Engineer: This site on a triacylglycerol lipase from Panagrolaimus mixes greasy helix surfaces with a strand's polar backbone and scattered charges. A binder has to cover the hydrophobic parts without leaving polar groups buried and unpaired.

The target sequence is MQIKIRRLIEAVYNYTDSKVDIIAHSLGAAVSRKAILGGKCVDTNETIGDPLTFMIDTFISLAGVAYGAESCPIFLESCNEKNGFNCKSGFIHDINAPNYRYEGDYSYYIYSNDDLIIGKNCCGHFCPELKNATDKSEHNDQNHLTIVSKTIEIQYTMLTEHFVIKDEQKDPK

The starting minibinder, of 65 residues, is MKFIYISALLNPDGNLVVVAKAVIDDDDSLDEPFGDEDDEYFLQLKKFSEEVSKEILELFKKKRR

This is the structural model for those sequences.
Amino acid sequence: MQIKIRRLIEAVYNYTDSKVDIIAHSLGAAVSRKAILGGKCVDTNETIGDPLTFMIDTFISLAGVAYGAESCPIFLESCNEKNGFNCKSGFIHDINAPNYRYEGDYSYYIYSNDDLIIGKNCCGHFCPELKNATDKSEHNDQNHLTIVSKTIEIQYTMLTEHFVIKDEQKDPK
Amino acid sequence: MKFIYISALLNPDGNLVVVAKAVIDDDDSLDEPFGDEDDEYFLQLKKFSEEVSKEILELFKKKRR
């Protein structure tokens, strides 16, 4: 998984001779963060490689799994406590271990408070929170999929201007 | 403008389904085959990801010109 994502990042970087932007939706945020971070697989100890941070301009966690998914039972292979998406897993711990932004020059997270798939409480952390992010975009009344289409212009301005437009700020009525 | 769109979800069996699409300028893209073409959730996620990537690219084209 991470090796294929790394090869794609490297291919785009080398083909364009410039830093790459990433939009990572849902579980894609977790797997792409590990692909960028590199190091070793948490379960096999196989070498993934050196960090790819220098190849990334902007990383967007879009309704992303950062600290886990609240509804992720440990008996499923994708939710095990070793390399799964459970908030207690070694994988989730590994991607949140650094105390610095490694996902690129800029990082953002976009979420909806009404996203029932991701949830809010992941072992005491806010599930969608991207550690050390440059900024965030908070929404209401969107689900795990509609948040994607709702925020396309916000995603664009994050990628191109490194700025977060405030959609929920409206004139008094 | 170039970006990689990566999306993943769990299918009903609890297995990870991943789509990754690299969009490079107006005419170039790279796809990584992460999924089973017989998996309906992979195909749905792929279609969704393609539609979103296209909308983002169209916005980039509009604002660059």
């Amino acid at each position: 998984m991470q090796i294929k994502i790394r090869r794609l990042i490297e291919a785009v970087y080398n083909y364009t001779d410039s830093k790459v932007d990433i939009i990572a939706h849902s579980l894609g945020a977790a797997v792409s963060r590990k692909a960028i971070l590199g190091g070793k697989c948490v379960d096999t100890n196989e070498t993934i490689g050196d960090p790819l941070t220098f190849m990334i301009d902007t990383f967007i966690s879009l309704a992303g799994v950062a600290y886990g998914a609240e509804s992720c039972p440990i008996f499923l292979e994708s939710c095990n406590e070793k390399n799964g998406f459970n908030c207690k897993s070694g994988f989730i711990h590994d991607i949140n271990a650094p105390n610095y932004r490694y996902e690129g020059d800029y990082s953002y997270y976009i979420y909806s408070n009404d996203d029932l798939i991701i949830g809010k409480n992941c072992c005491g952390h806010f599930c969608p929170e991207l550690k050390n992010a440059t900024d965030k975009s908070e929404h209401n009344d969107q689900n795990h999929l509609t948040i994607v289409s709702k925020t396309i212009e916000i995603q664009y301005t994050m990628l191109t201007e490194h700025f977060v437009i405030k959609d929920e700020q409206k004139d008094p009525k | 403008m170039k970006f990689i769109y990566i999306s993943a979800l769990l299918n009903p069996d609890g297995n990870l389904v991943v789509v990754a699409k690299a969009v490079i300028d107006d005419d170039d893209s790279l796809d990584e085959p992460f999924g089973d073409e017989d998996d309906e959730y992979f195909l749905q996620l792929k279609k969704f990801s393609e539609e979103v990537s296209k909308e983002i690219l169209e916005l980039f084209k509009k604002k660059r010109r």

Analyst: All structures and binding outcomes here are model predictions, so experiments might show something different. The binder starts with its first strand hydrogen-bonded to the target backbone between D21 and L27. Its other strands mostly meet the target's N-terminal region, and its helix lies along target residues L145 to T160.

Engineer: Taking that design as the running best, does a trial of L10F, D28G and F34L improve or worsen binding?

Analyst: Neither; the prediction looks neutral, so the starting design stays. Binder F10 reaches target F85, while binder L16 loses it. G28 gives up a hydrogen bond to target Y15, and L34 no longer meets target I5. Gains and losses may cancel.

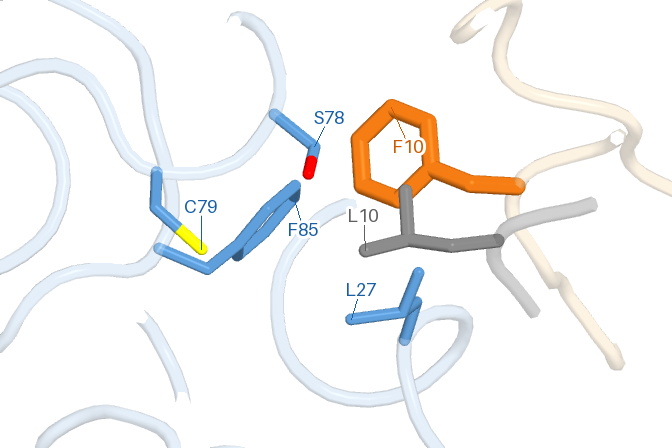
L10F is shown near target L27, S78 and F85, with the old side chain gray, the new one orange and target residues blue. In every panel, a dashed line is a polar contact in that particular model; the text counts only contacts that most of the models share.

Engineer: Is the F3D and E55K variant a stronger or weaker binder than the running best?

Analyst: Far weaker, as predicted. Binder F3 had rested on target D21 and I23, and binder E55 on target I152. The variant has no reliable placement, so its contacts are unknown. An aspartate beside target D21 could be repelled, but either swap may contribute.

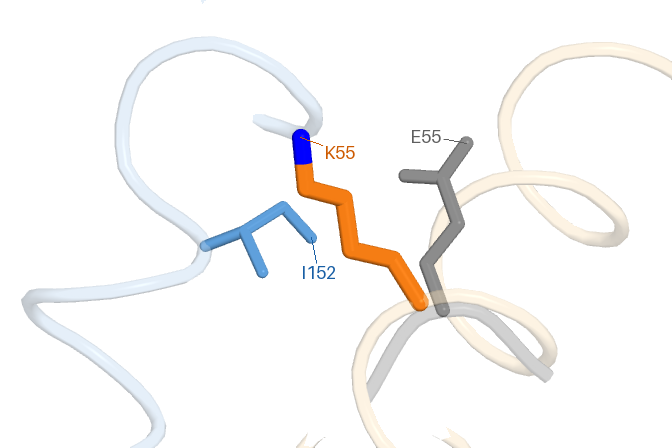
E55K is shown with target I152.

Engineer: How would binding shift if the binder took on L16N and D28G?

Analyst: It would likely weaken. Binder L16 touches target M1, L27 and F85, whereas asparagine keeps only M1. G28 again loses the bond to target Y15. Since D28G also appears in a neutral trial, I suspect the polar amide in a hydrophobic patch.

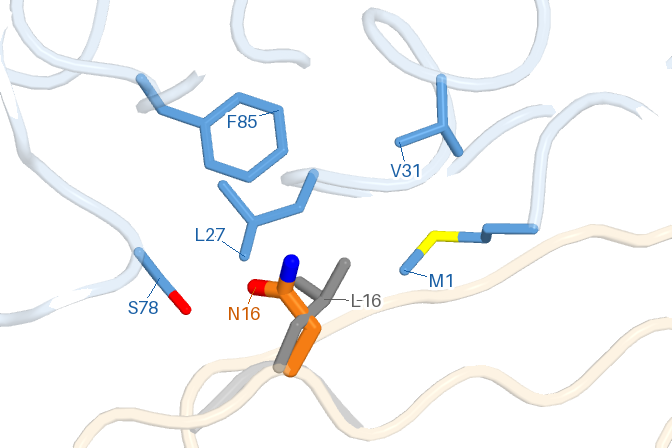
L16N is shown among target M1, L27 and F85.

Engineer: Any binding penalty from F3M with N15Q?

Analyst: None predicted, and no bonus either. Methionine preserves the contacts with target D21 and I23 and adds L159, suggesting that binder position 3 can manage without a ring. Binder N15 only grazed target E77 and S78, and glutamine finds no lasting partner.

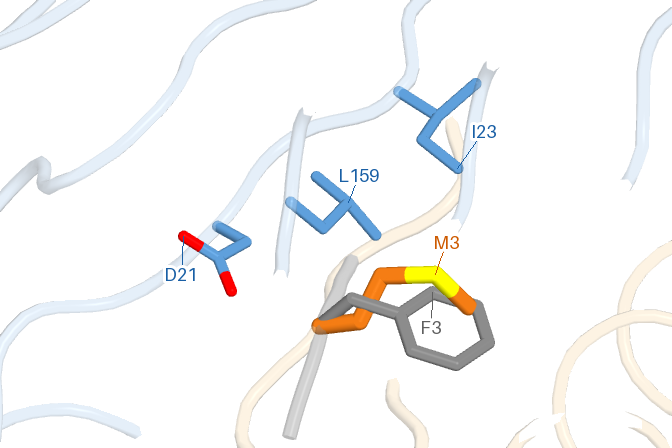
F3M is shown with target D21, I23 and L159.

Engineer: Can you tell me whether A20E with K63V improves or worsens binding?

Analyst: It worsens predicted binding. Valine keeps the contact with target Y156 but cannot replace the lysine's salt bridge to target E153. Binder E20 also presses a charged side chain against hydrophobic target L8. Either could be costly.

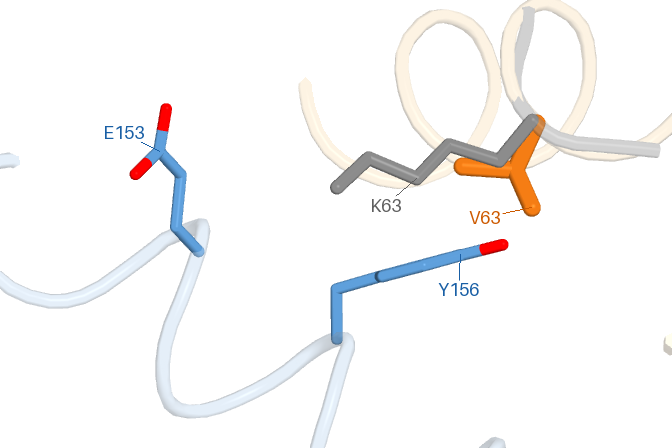
K63V is shown beside target E153 and Y156.

Engineer: Is the variant with L16V and I24V stronger or weaker?

Analyst: Neither; it is modelled about on par with the running best, still the starting design. Binder V16 retains target M1, L27 and F85, while V24 keeps target Y15 and loses V12. A smaller side chain seems acceptable at position 16 if it stays hydrophobic.

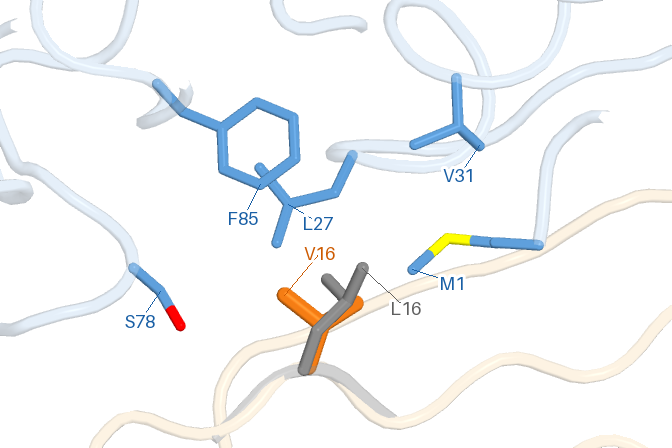
L16V is shown among target M1, L27 and F85.

Engineer: How would binding shift with L9M and L16V?

Analyst: It would probably strengthen, and this becomes the running best. Binder L9 only brushed target L27, but methionine reaches target H144 and L145. V16 holds target M1 and L27, and binder E32 and P33 pick up target K4. Methionine's flexible reach is a plausible cause, though that swap is not tested alone.

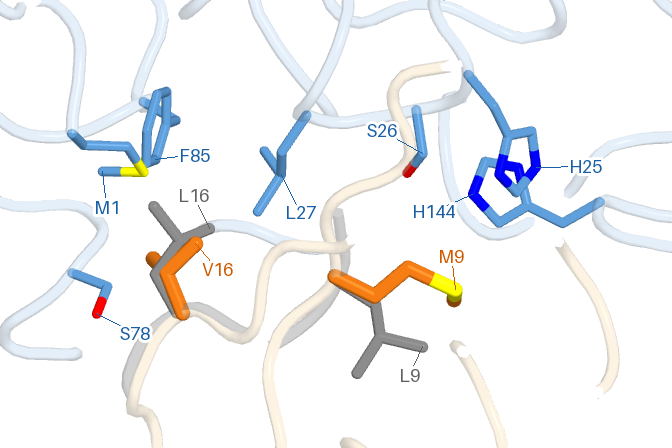
L9M and L16V are shown with target M1, L27, F85 and H144.

Engineer: Any penalty from I6T and F34D?

Analyst: Yes, a predicted penalty. Binder T6 keeps the backbone pairing and adds a hydrogen bond to target S32, but loses target G28. Binder F34 had covered target M1, K4 and I5, whereas aspartate just skims the first two. The new bond apparently cannot repay the lost packing.

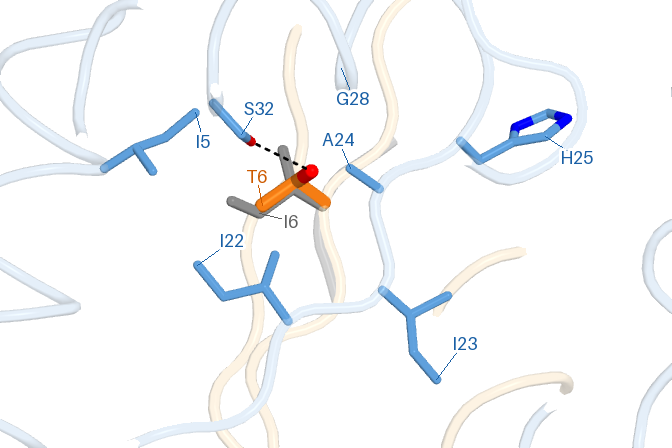
I6T is shown with target I5, I23, H25, G28 and S32.

Engineer: Do K46V, I56L and F60H together improve or worsen binding?

Analyst: Neither; they look neutral in the prediction and are not kept. Binder position 46 has no stable contact either way, and L56 adds target Y156 to I152. H60 hydrogen-bonds to target Y156 but gives up phenylalanine's packing on target L159 and T160, perhaps an even trade.

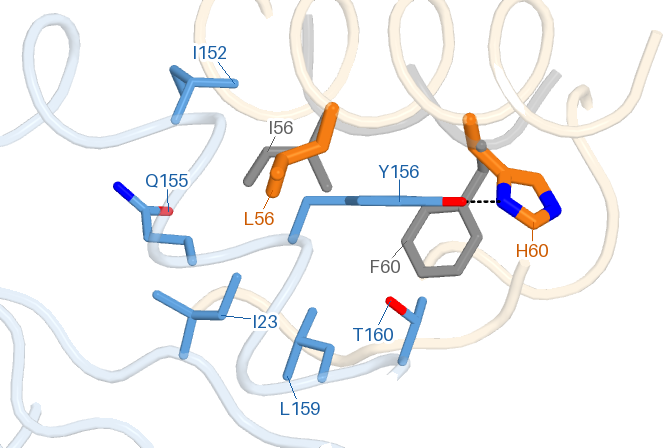
I56L and F60H are shown with target I152, Y156, L159 and T160.

Engineer: Is the V52H and F60H variant stronger or weaker than the running best?

Analyst: Stronger, by prediction, and both swaps carry forward. Binder H52 still lies against target V148 and adds a hydrogen bond to target Q155, while H60 again bonds to target Y156. Histidine offers both a packing face and polar nitrogens. The previous trial hints that position 52 matters, although F60H had different companions there.

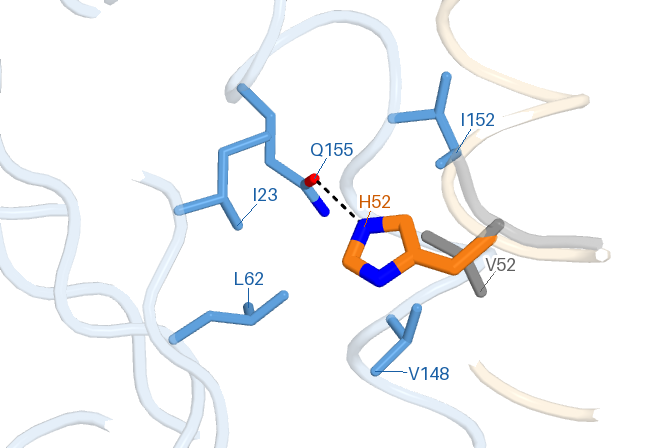
V52H is shown with target V148, I152 and Q155.

Engineer: What would happen to binding with Y5S, A8S and N15W?

Analyst: It would likely weaken sharply, and no dependable bound arrangement emerges. Binder Y5 had covered target I23, and A8 target L27, while N15 scarcely met target S78. The serines may remove useful hydrophobic surface, or tryptophan may not fit; the trial cannot separate these.

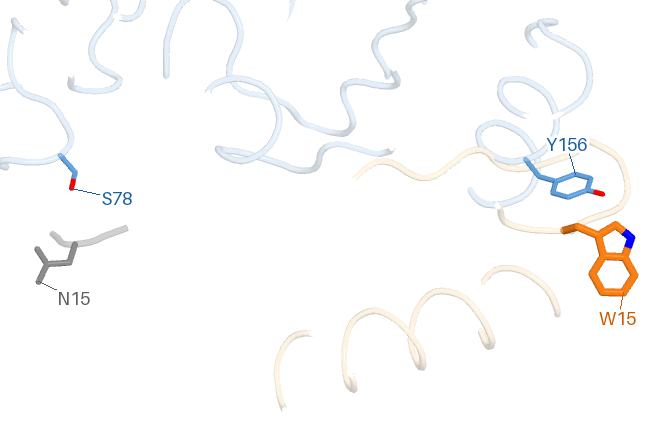
N15W is laid onto the earlier design's pose, with target S78 and Y156 drawn.

Engineer: Do A8M and L30V carry a binding penalty?

Analyst: None is predicted, nor a bonus, so the running best stands. Binder M8 spreads beyond target L27 to M1, G28, V31 and F85, while V30 lets go of target L8. The two may offset each other, or the added contacts may simply be worth little.

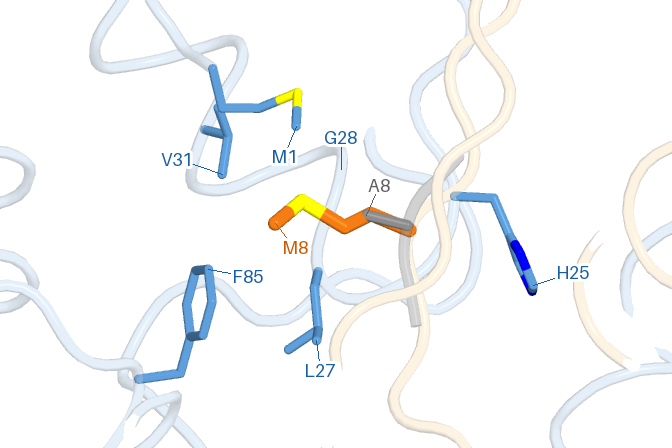
A8M is shown among target M1, L27, G28, V31 and F85.

Engineer: Does Y5F with P33Y improve or worsen binding?

Analyst: It improves predicted binding, giving a new running best. Without the hydroxyl, binder F5 lies against target H25 as well as I23. Y33 loses the backbone hydrogen bond that proline made to target K4. Better ring packing could explain the gain, but an effect of Y33 within the binder remains possible.

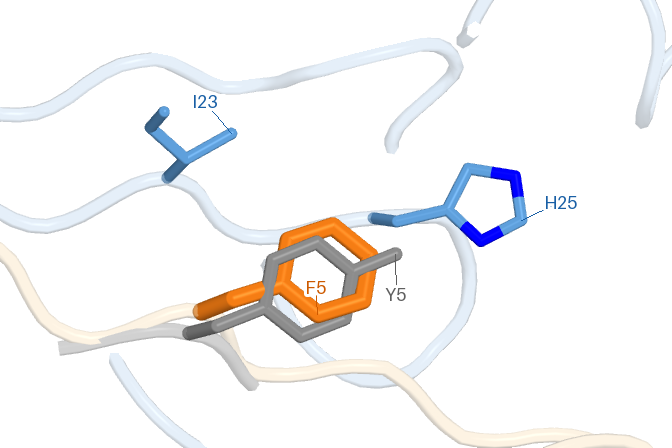
Y5F is shown beside target I23 and H25.

Engineer: Is a variant with A8E, V18M and L59E stronger or weaker?

Analyst: Stronger in the prediction, and all three swaps are kept. Binder E8 retains packing and backbone pairing with target L27, and M18 stays on target M1. E59 keeps target I152, E153 and Y156, despite sharing a negative charge with E153. Elsewhere, binder M9 regains target L145 and binder F34 regains target M1, but other contacts vanish. The contacts do not clearly explain this gain.

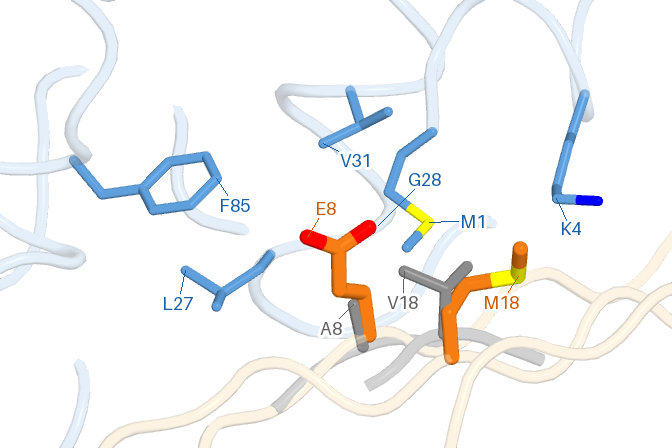
A8E and V18M are shown with target M1, K4, L27 and F85.

Engineer: How would binding shift with L30V and E59L?

Analyst: It would probably not shift, so neither swap is kept. Leucine at binder position 59 touches the same target residues without the like-charge pairing, and position 30 remains marginal near target L8. This suggests that the glutamate is neither essential nor a serious burden.

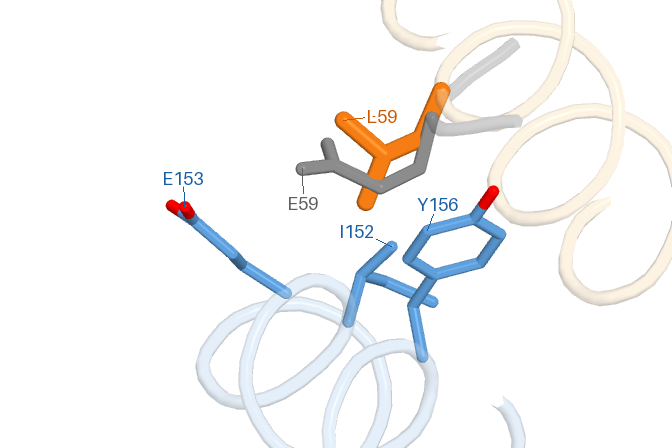
E59L is shown with target I152, E153 and Y156.

Engineer: Any binding penalty from A20M with I56L?

Analyst: Yes, a large predicted one. Binder A20 hardly reached target L8, whereas methionine pushes against target K4, I5 and L8. L56 trades target I152 for Y156, and binder E55 loses its hydrogen bond to target S149. I56L was tolerated in an earlier combination, so crowding at position 20 is my tentative reading.

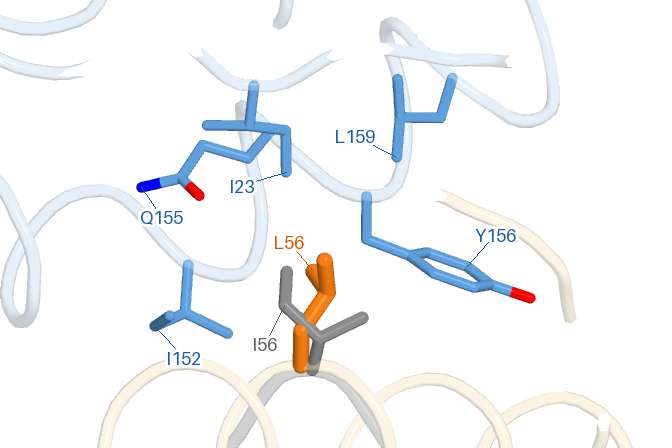
I56L is shown with target I152, Q155 and Y156.

Engineer: Can you tell me whether I4E with L10I improves or worsens binding?

Analyst: It greatly worsens predicted binding, leaving no trustworthy pose. Binder I4 had nestled among target L8, I9, V12 and V20 while its backbone paired with target D21 and I23. Burying a carboxylate there would probably be expensive, although L10I, at a contact with target L27, may contribute.

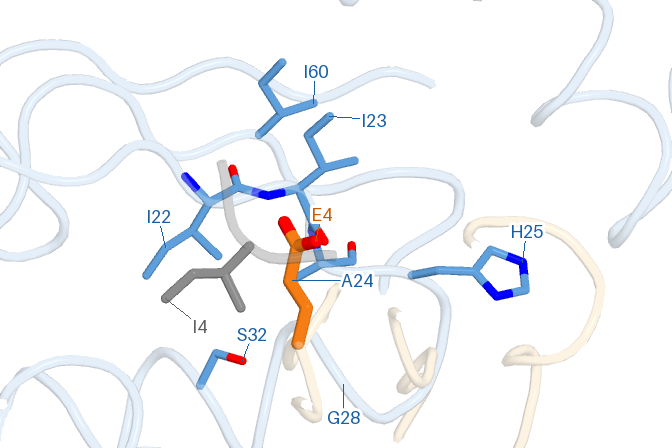
I4E is laid onto the earlier design's pose, with target I22, I23, A24 and H25 drawn.

Engineer: Is the E8A, A20M and I56L variant stronger or weaker than the running best?

Analyst: Far weaker, as modelled. Binder A8 keeps glutamate's contacts with target L27, M20 again meets target K4, I5 and L8, and L56 moves to target Y156. The binder shifts, and its M9 comes off target L145. Restoring alanine at position 8 does not rescue the other two swaps.

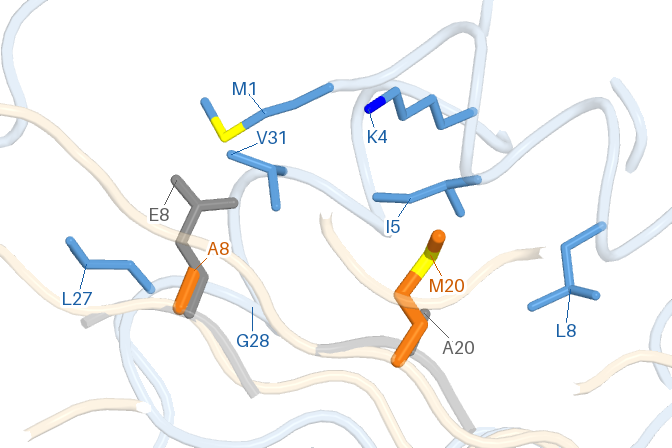
E8A and A20M are shown with target K4, I5, L8 and L27.

Engineer: Which design comes out best overall?

Analyst: The one carrying Y5F, A8E, L9M, L16V, V18M, P33Y, V52H, L59E and F60H. It is predicted to bind far better than the start, with a confidently modelled interface.

Its sequence is MKFIFISEMLNPDGNVVMVAKAVIDDDDSLDEYFGDEDDEYFLQLKKFSEEHSKEILEEHKKKRR

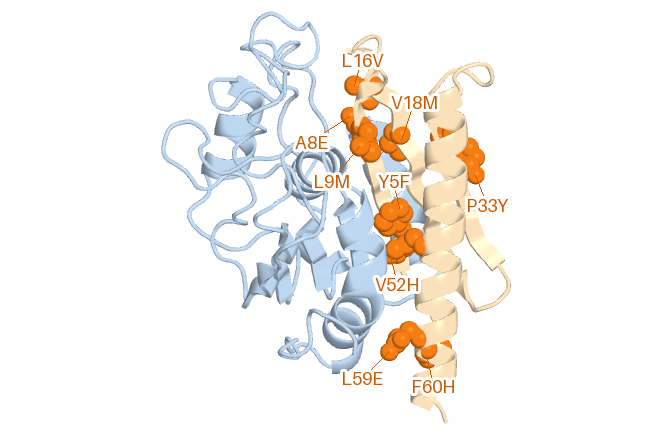
The final complex is shown with the target pale blue, the binder pale orange and side chains that differ from the start as orange spheres.

Engineer: What does this target want from a binder?

Analyst: The predictions favor a first strand that pairs with the backbone of target D21, I23, H25 and L27 and carries mostly hydrophobic side chains. On the binder, that means phenylalanine or methionine at 3, isoleucine at 4 and 6, phenylalanine at 5 and methionine at 9. Position 8 is more permissive, accepting alanine, methionine or glutamate. Near target M1, nonpolar residues seem preferred at binder positions 16, 18 and 34.

Along the binder's helix, they favor packing combined with polar partners: H52 with target Q155, H60 with target Y156 and K63 with target E153, while I56 rests on target I152.

They disfavor combinations that put acids at binder positions 3, 4 or 34, make 5, 6 or 16 small and polar, or replace the alanine at 20 with something larger. Because the swaps come in groups, these preferences remain inferences, and added contacts alone do not ensure better predicted binding.